Side-chain changes in a minibinder for a cupin domain-containing protein

The target is a cupin domain-containing protein from Actinomycetota.

Target sequence: MHVSKADVPPTLPGFAARAVGDLPTLWEGFAKLVGVGLDITAFGVNIMDLPPDYATTPHDESETGQQELYVALRGAGAVVIDGERHRLDGEHLVAVDAGTGRVLSSGPEGLRVLCIGGVPGGVYERPAWTSDA

Starting binder sequence: MSLIERLKEAFENEDEEEFRRTLEELYEAKEEAAEDPDVDPEELLKEMREIMDAAEELLKETKNPEMKRALYSFGWQMTHLMKNFEHRRRR

Predicted starting complex, target first:
Amino acid sequence: MHVSKADVPPTLPGFAARAVGDLPTLWEGFAKLVGVGLDITAFGVNIMDLPPDYATTPHDESETGQQELYVALRGAGAVVIDGERHRLDGEHLVAVDAGTGRVLSSGPEGLRVLCIGGVPGGVYERPAWTSDA
Amino acid sequence: MSLIERLKEAFENEDEEEFRRTLEELYEAKEEAAEDPDVDPEELLKEMREIMDAAEELLKETKNPEMKRALYSFGWQMTHLMKNFEHRRRR
């Protein structure tokens, strides 16, 4: 863009917007790469589409130091911590510290969950496999 | 028989339990390799990517729900393993 401000509205980059269906994916859509698709470099962010009645294997983020926030976008489930279920749906949020083991579990309708991760006070660096596969 | 050969045989036979078991063993082998200081980290990352690509191709080929679930679990585990391994190397 090279025209004066008065003649043409600004078209400079400063945002990204995409439908979830247009995001790059892994595993036939099980993982939707939000950070890659929207060019977010400040924190980790992905959508996982868990099928009905599914549970992840346990994991934590102690290696990365990432605190994570889970937001249900569709359906419902739980984050299971120390054997206790913490509800995750449109009205319930769960945040988990890096060293805390967790399982994500989906209910009978499945669960589309937004997963956001970052190191408190730290700098985020995208995993190498997400940039050049 | 290698783990990859076992995986392909279980896939072709639609042996759901053996398929799941072999994926678990494959993940565990890569997890162990990631902790081994004698393993070349560039070669291990290359192997992990190749295994992930192969697993994704199997996911595209199968209509068996139990094999799909096993592949989702494998993908979940391998993704975290690679993320943690790459993070460790940057330190």

All structures and binding outcomes described here come from computation, and none has been measured.

Trial 1. The change R90K is in helix 4 of the binder, where the arginine lies against target E125 and forms a salt bridge with it. Predicted affinity is essentially unchanged, and the starting design remains the baseline. The lysine keeps the positive charge but has no lasting contact with the target, and binder H80 loses its hydrogen bond to target H59. The salt bridge probably contributes little, as is common for exposed pairs of flexible side chains.

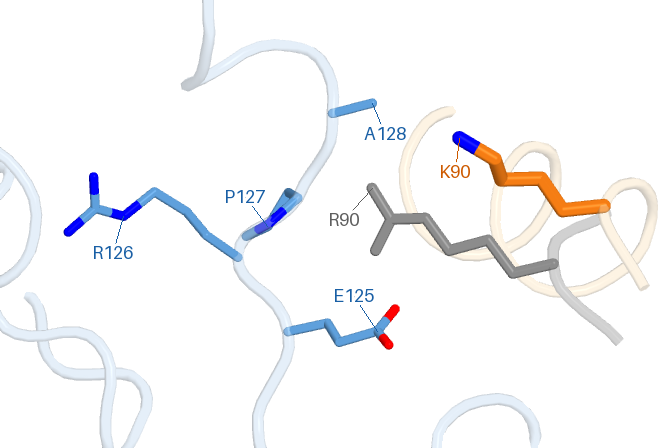
R90K near target E125, R126, P127 and A128, with the old side chain in gray, the new one in orange and target residues in blue. Each close-up shows one of several predicted models, with close polar atoms joined by dashes; a bond that most other predictions lack is treated as absent in the text.

Trial 2. Y72F removes the hydroxyl from a helix 4 tyrosine that rests against target F30, P51 and Y54. The variant is predicted to bind more weakly and is set aside. The phenylalanine keeps these neighbors and adds target W27, while binder E56 and R91 gain hydrogen bonds to the target backbone. The contacts do not explain the loss, although the hydroxyl may help orient the ring or suit a partly exposed site.

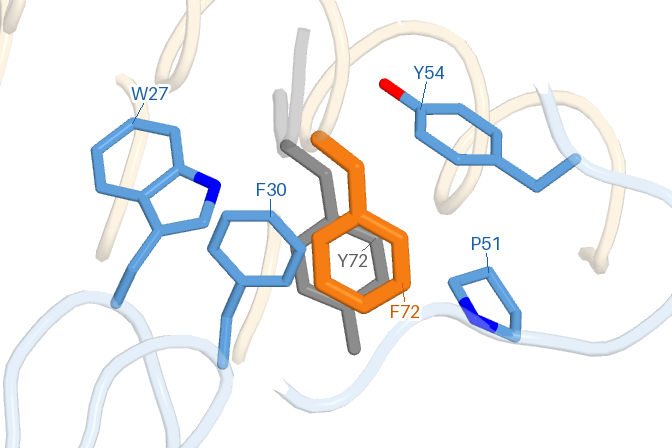
Y72F with target W27, F30, P51 and Y54.

Trial 3. Binder E86, in helix 4, is hydrogen-bonded to the backbone of target A128, and E86R reverses its charge. The predicted effect is negative, so the glutamate stays. The arginine finds no steady partner on the target, though binder R88 now leans on target E63. A likely reason is that a carboxylate can accept a hydrogen bond from a backbone NH, which the arginine side chain cannot do.

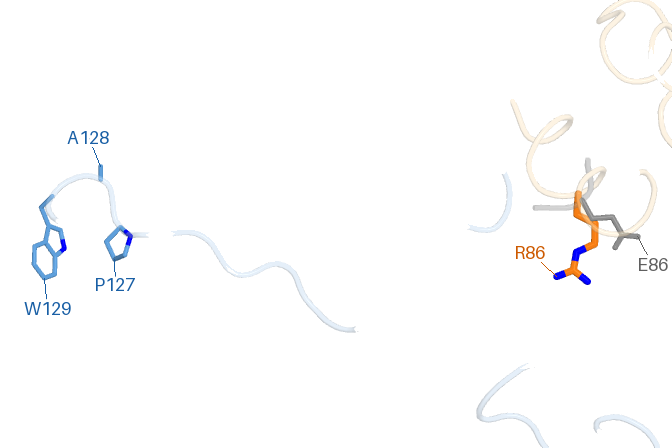
E86R beside target P127, A128 and W129.

Trial 4. Q77L replaces a helix 4 glutamine that sits against target T57. The result is a poorer predicted binder, and the baseline stands. The leucine still touches T57. Elsewhere, binder R49 and D53 gain contacts with target M1 and H2, respectively, and binder H80 loses its hydrogen bond to target H59. Since trial 1 loses that bond without penalty, a more plausible cause is that the polar surroundings of T57 suit an amide better than a hydrocarbon.

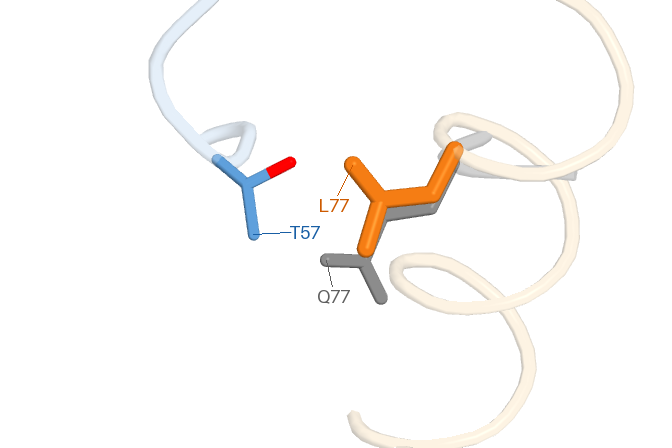
Q77L next to target T57.

Trial 5. In helix 3, binder L59 nestles against target W27 and E28, and L59Y puts an aromatic ring in its place. Predicted affinity falls, and the leucine is retained. The tyrosine contacts W27 but not E28, a loss that a new hydrogen bond from binder Y72 to the backbone of target D49 does not offset. The longer, flat side chain probably fits this stretch of target loop less closely than leucine does.

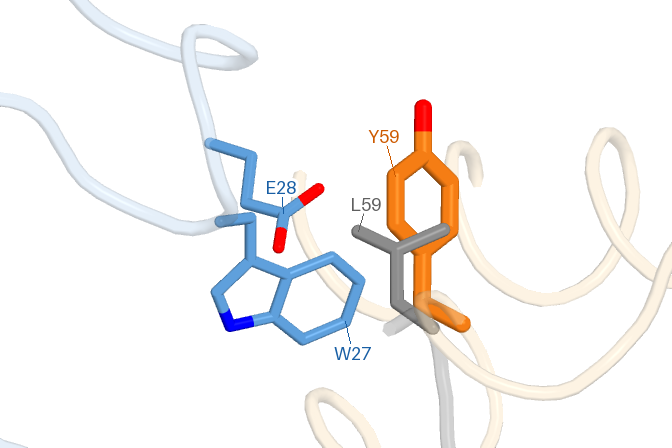
L59Y with target W27 and E28.

Trial 6. M52F exchanges a helix 3 methionine, in contact with target W27, for phenylalanine. The variant is expected to bind about as well as the baseline and is not carried forward. The ring reaches target L26 as well as W27, and binder L71, Y72 and F74 also gain contacts with W27. The site evidently has room for a ring, but more hydrophobic contact from this position appears to bring no net benefit.

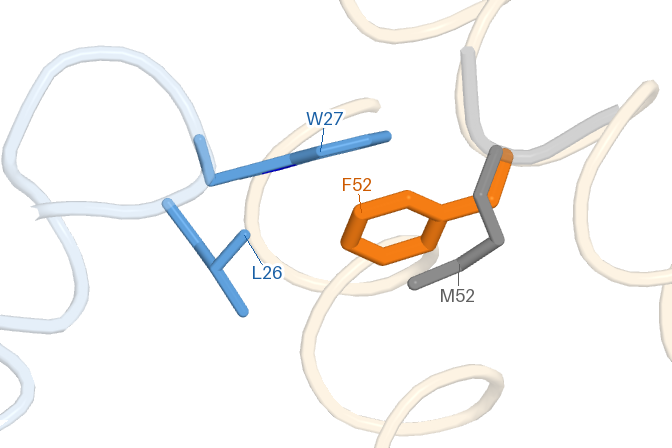
M52F beside target L26 and W27.

Trial 7. R69M removes a helix 4 arginine that donates a hydrogen bond to the backbone of target P52. The predicted effect is neutral, leaving the baseline as it is. The methionine gives up that bond and lies against target Y54 instead. Either the nonpolar contact compensates for the polar one, or neither matters much.

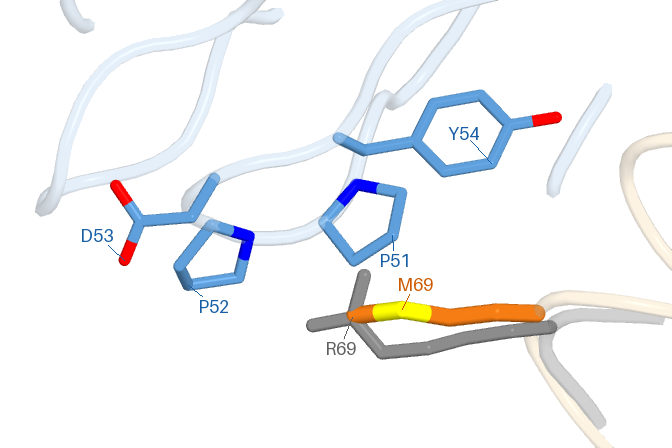
R69M near target P51, P52, D53 and Y54.

Trial 8. Binder S73, in helix 4, hydrogen-bonds to target Y54 through both its backbone and its side chain, and the change here is S73M. This design is expected to be a weaker binder and is dropped. The methionine keeps the backbone bond and extends to target T56 and T57, but the side-chain bond is gone, as is the bond from binder H80 to target H59. The added surface apparently does not replace a small hydroxyl-bearing residue where the helix runs close to the target.

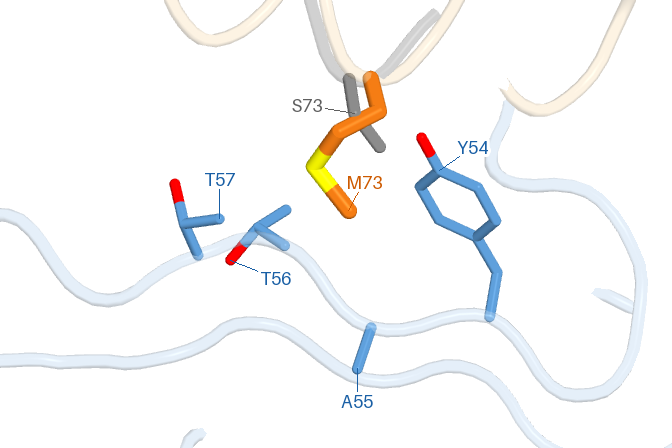
S73M with target Y54, A55, T56 and T57.

Trial 9. S73I replaces the same serine, with its hydrogen bonds to target Y54, by a branched hydrophobic residue. Predicted affinity falls, so the serine remains. The isoleucine only grazes target Y54, A55 and T57 and makes no hydrogen bond. Binder Y72 takes up a backbone bond to Y54, and binder H80 again loses its bond to target H59. Together with trial 8, this suggests that position 73 favors a small polar side chain.

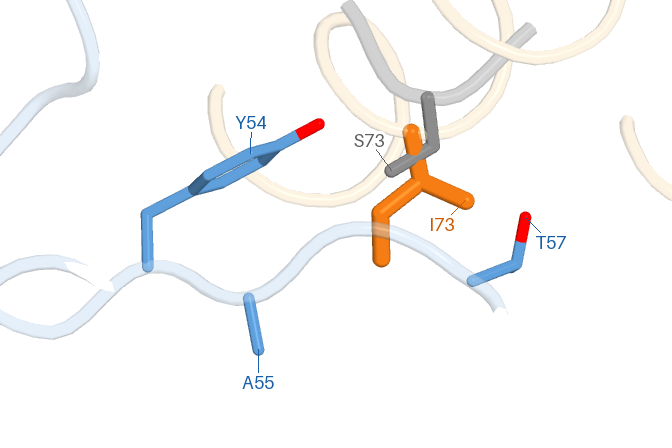
S73I with target Y54, A55 and T57.

Trial 10. W76F shrinks a helix 4 tryptophan that is surrounded by target F30, M48, T56, H59 and L104. The variant is predicted to bind more tightly and becomes the baseline. The phenylalanine retains M48, T56 and H59 but no longer reaches F30 or L104, and binder H80 moves its hydrogen bond from target H59 to the backbone of target D60. The smaller ring may sit in the pocket with less strain and let the helix settle, which would make fit more important here than contact area.

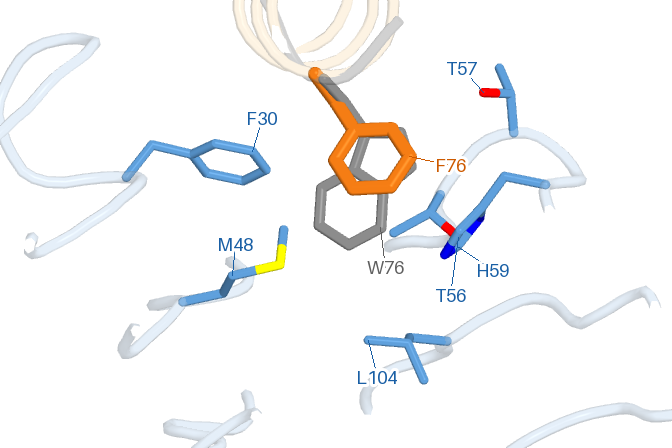
W76F among target F30, M48, T56, T57, H59 and L104.

Trial 11. T79M lengthens a helix 4 threonine that, in the new baseline, only brushes target L26 and W27. Predicted affinity holds level, and the change is not adopted. The methionine makes fuller contact with both and reaches target F30 and A31, while binder E56, L71 and Y72 gain contacts with the same loop region. Binder S73, however, loses its hydrogen bonds to target Y54. Gains on one side of the helix may be canceled by losses on the other.

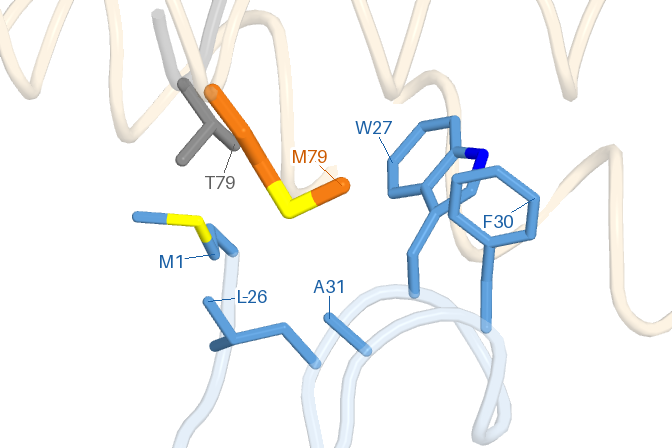
T79M near target M1, L26, W27, F30 and A31.

Trial 12. Binder E56, in helix 3, lies against target W27 and hydrogen-bonds to its backbone, close to the like charge of target E28. E56Q makes this side chain neutral. The predicted effect is positive, and the baseline now carries W76F/E56Q. The glutamine preserves both interactions with W27. The gain most likely comes from removing the repulsion with E28 while keeping nearly the same shape, and the amide is also well suited to bonding with a backbone.

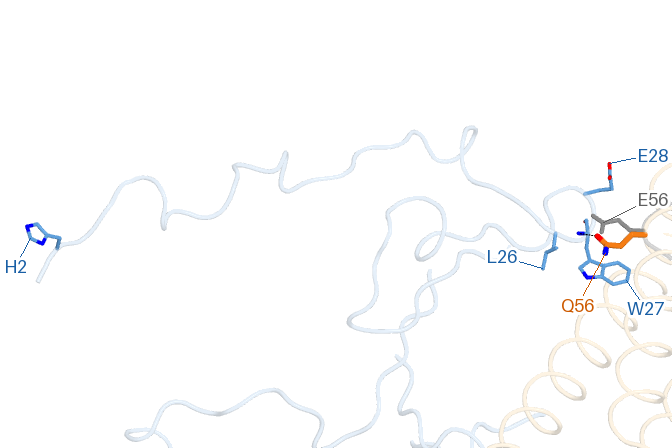
E56Q with target H2, L26, W27 and E28.

Trial 13. M52S shortens the helix 3 methionine that touches target W27. This design is a better predicted binder, and the change joins the other two in the baseline. The serine still contacts W27, so the contacts offer no direct explanation. A small residue may allow helix 3 to sit more comfortably against the tryptophan. That reading is consistent with trial 6, where a large ring adds contacts to an earlier baseline without predicted benefit.

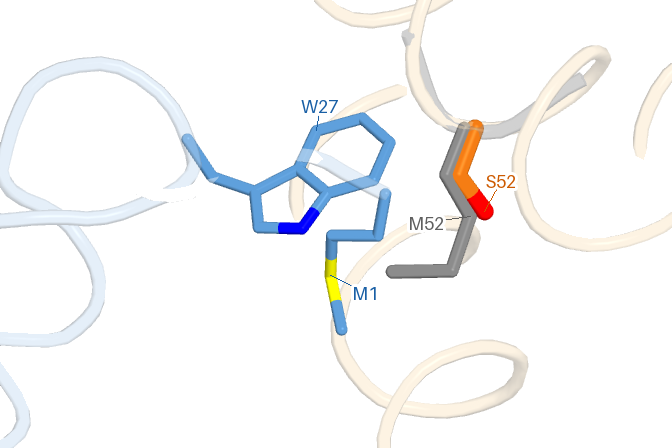
M52S near target M1 and W27, with the old binder laid onto the new pose.

Trial 14. R49Y alters a helix 3 residue whose backbone is hydrogen-bonded to the backbone of target M1. Predicted affinity stays about the same, and the arginine is kept. The tyrosine preserves that bond and sets its ring against target M1 and W129, while binder T79, K83 and E86 gain contacts with target W129, P127 and A128, respectively. These additions lie near the ends of the target chain, which may be too mobile to reward extra packing.

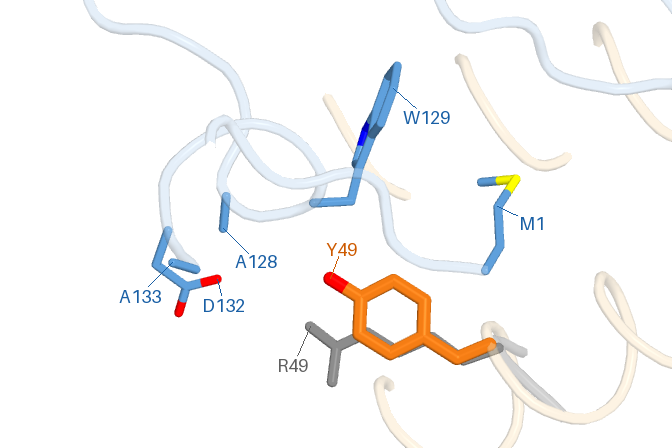
R49Y near target M1, A128, W129, D132 and A133.

Trial 15. L59T puts a shorter, more polar residue in place of the helix 3 leucine that contacts target W27 and E28. The variant is predicted to bind far more weakly and is discarded. The threonine hardly reaches either residue. Binder Y72 also loses contact with target Y54, and binder F74 with W27, although binder Q56 and R88 gain contacts. With trial 5, this suggests that leucine has the size and shape to seat the W27 loop, and that underfilling the site disturbs packing in helix 4 as well.

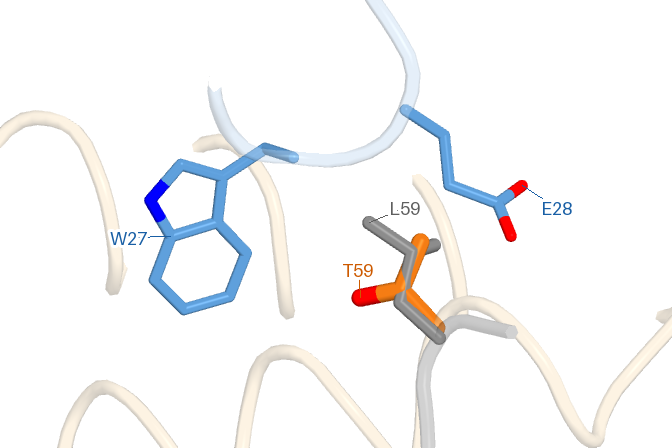
L59T with target W27 and E28.

Trial 16. Y72E substitutes an acid for the helix 4 tyrosine that lies against target F30, P51 and Y54. The outcome is a poorer predicted binder, and the baseline is unchanged. The glutamate touches only F30, and binder S73 loses its backbone bond to Y54, though binder T79 gains a hydrogen bond to target W27. A charged side chain is probably a poor match for this cluster of rings. Since phenylalanine also falls short, both the ring and the hydroxyl of tyrosine seem to matter.

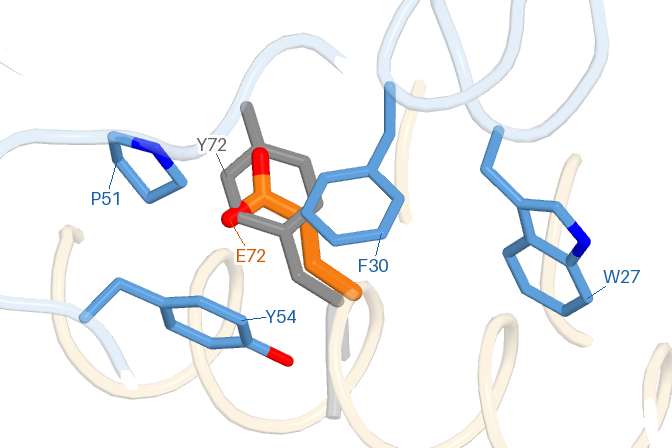
Y72E with target W27, F30, P51 and Y54.

The best design overall carries M52S/E56Q/W76F and is predicted to bind far more tightly than the starting design, with an interface that is modelled with confidence.

Final binder sequence: MSLIERLKEAFENEDEEEFRRTLEELYEAKEEAAEDPDVDPEELLKEMREISDAAQELLKETKNPEMKRALYSFGFQMTHLMKNFEHRRRR

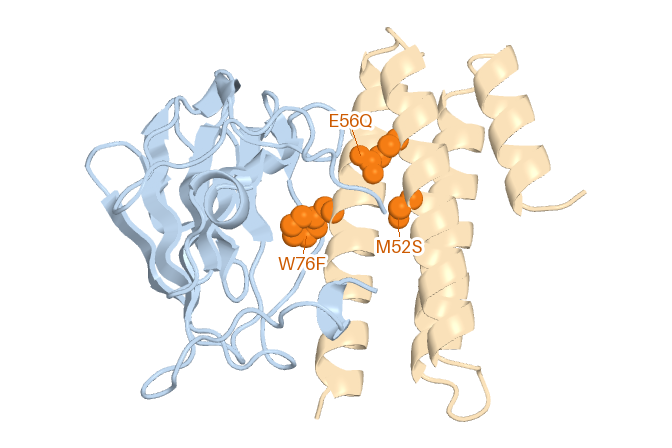
The final complex, with the target in pale blue, the binder in pale orange and the side chains that differ from the start as orange spheres.

The predictions favor a binder that fits closely around the target's W27 loop with helix 3. This calls for leucine at binder position 59, a neutral amide at 56 that bonds to the W27 backbone without repelling target E28, and a small residue such as serine at 52. On helix 4, they favor tyrosine at 72 against target F30, P51 and Y54, serine at 73 to hydrogen-bond with Y54, and phenylalanine over tryptophan at 76, against target M48, T56 and H59. Glutamine is preferred to leucine at 77, and glutamate to arginine at 86, although E86 has no steady target contact in the final model. Binder K83, R88 and R91 form salt bridges with target E61 and E63 in that model, but no trial tests their contribution.

Binder positions 49, 69, 79 and 90 tolerate the changes tried, and extra hydrophobic contact at 49, 52 or 79 brings no predicted gain. The predictions argue against a negative charge beside target E28, large hydrophobic residues at binder position 73, loss of the ring or hydroxyl at 72, an aromatic ring at 59 and, most strongly, a short polar side chain at 59.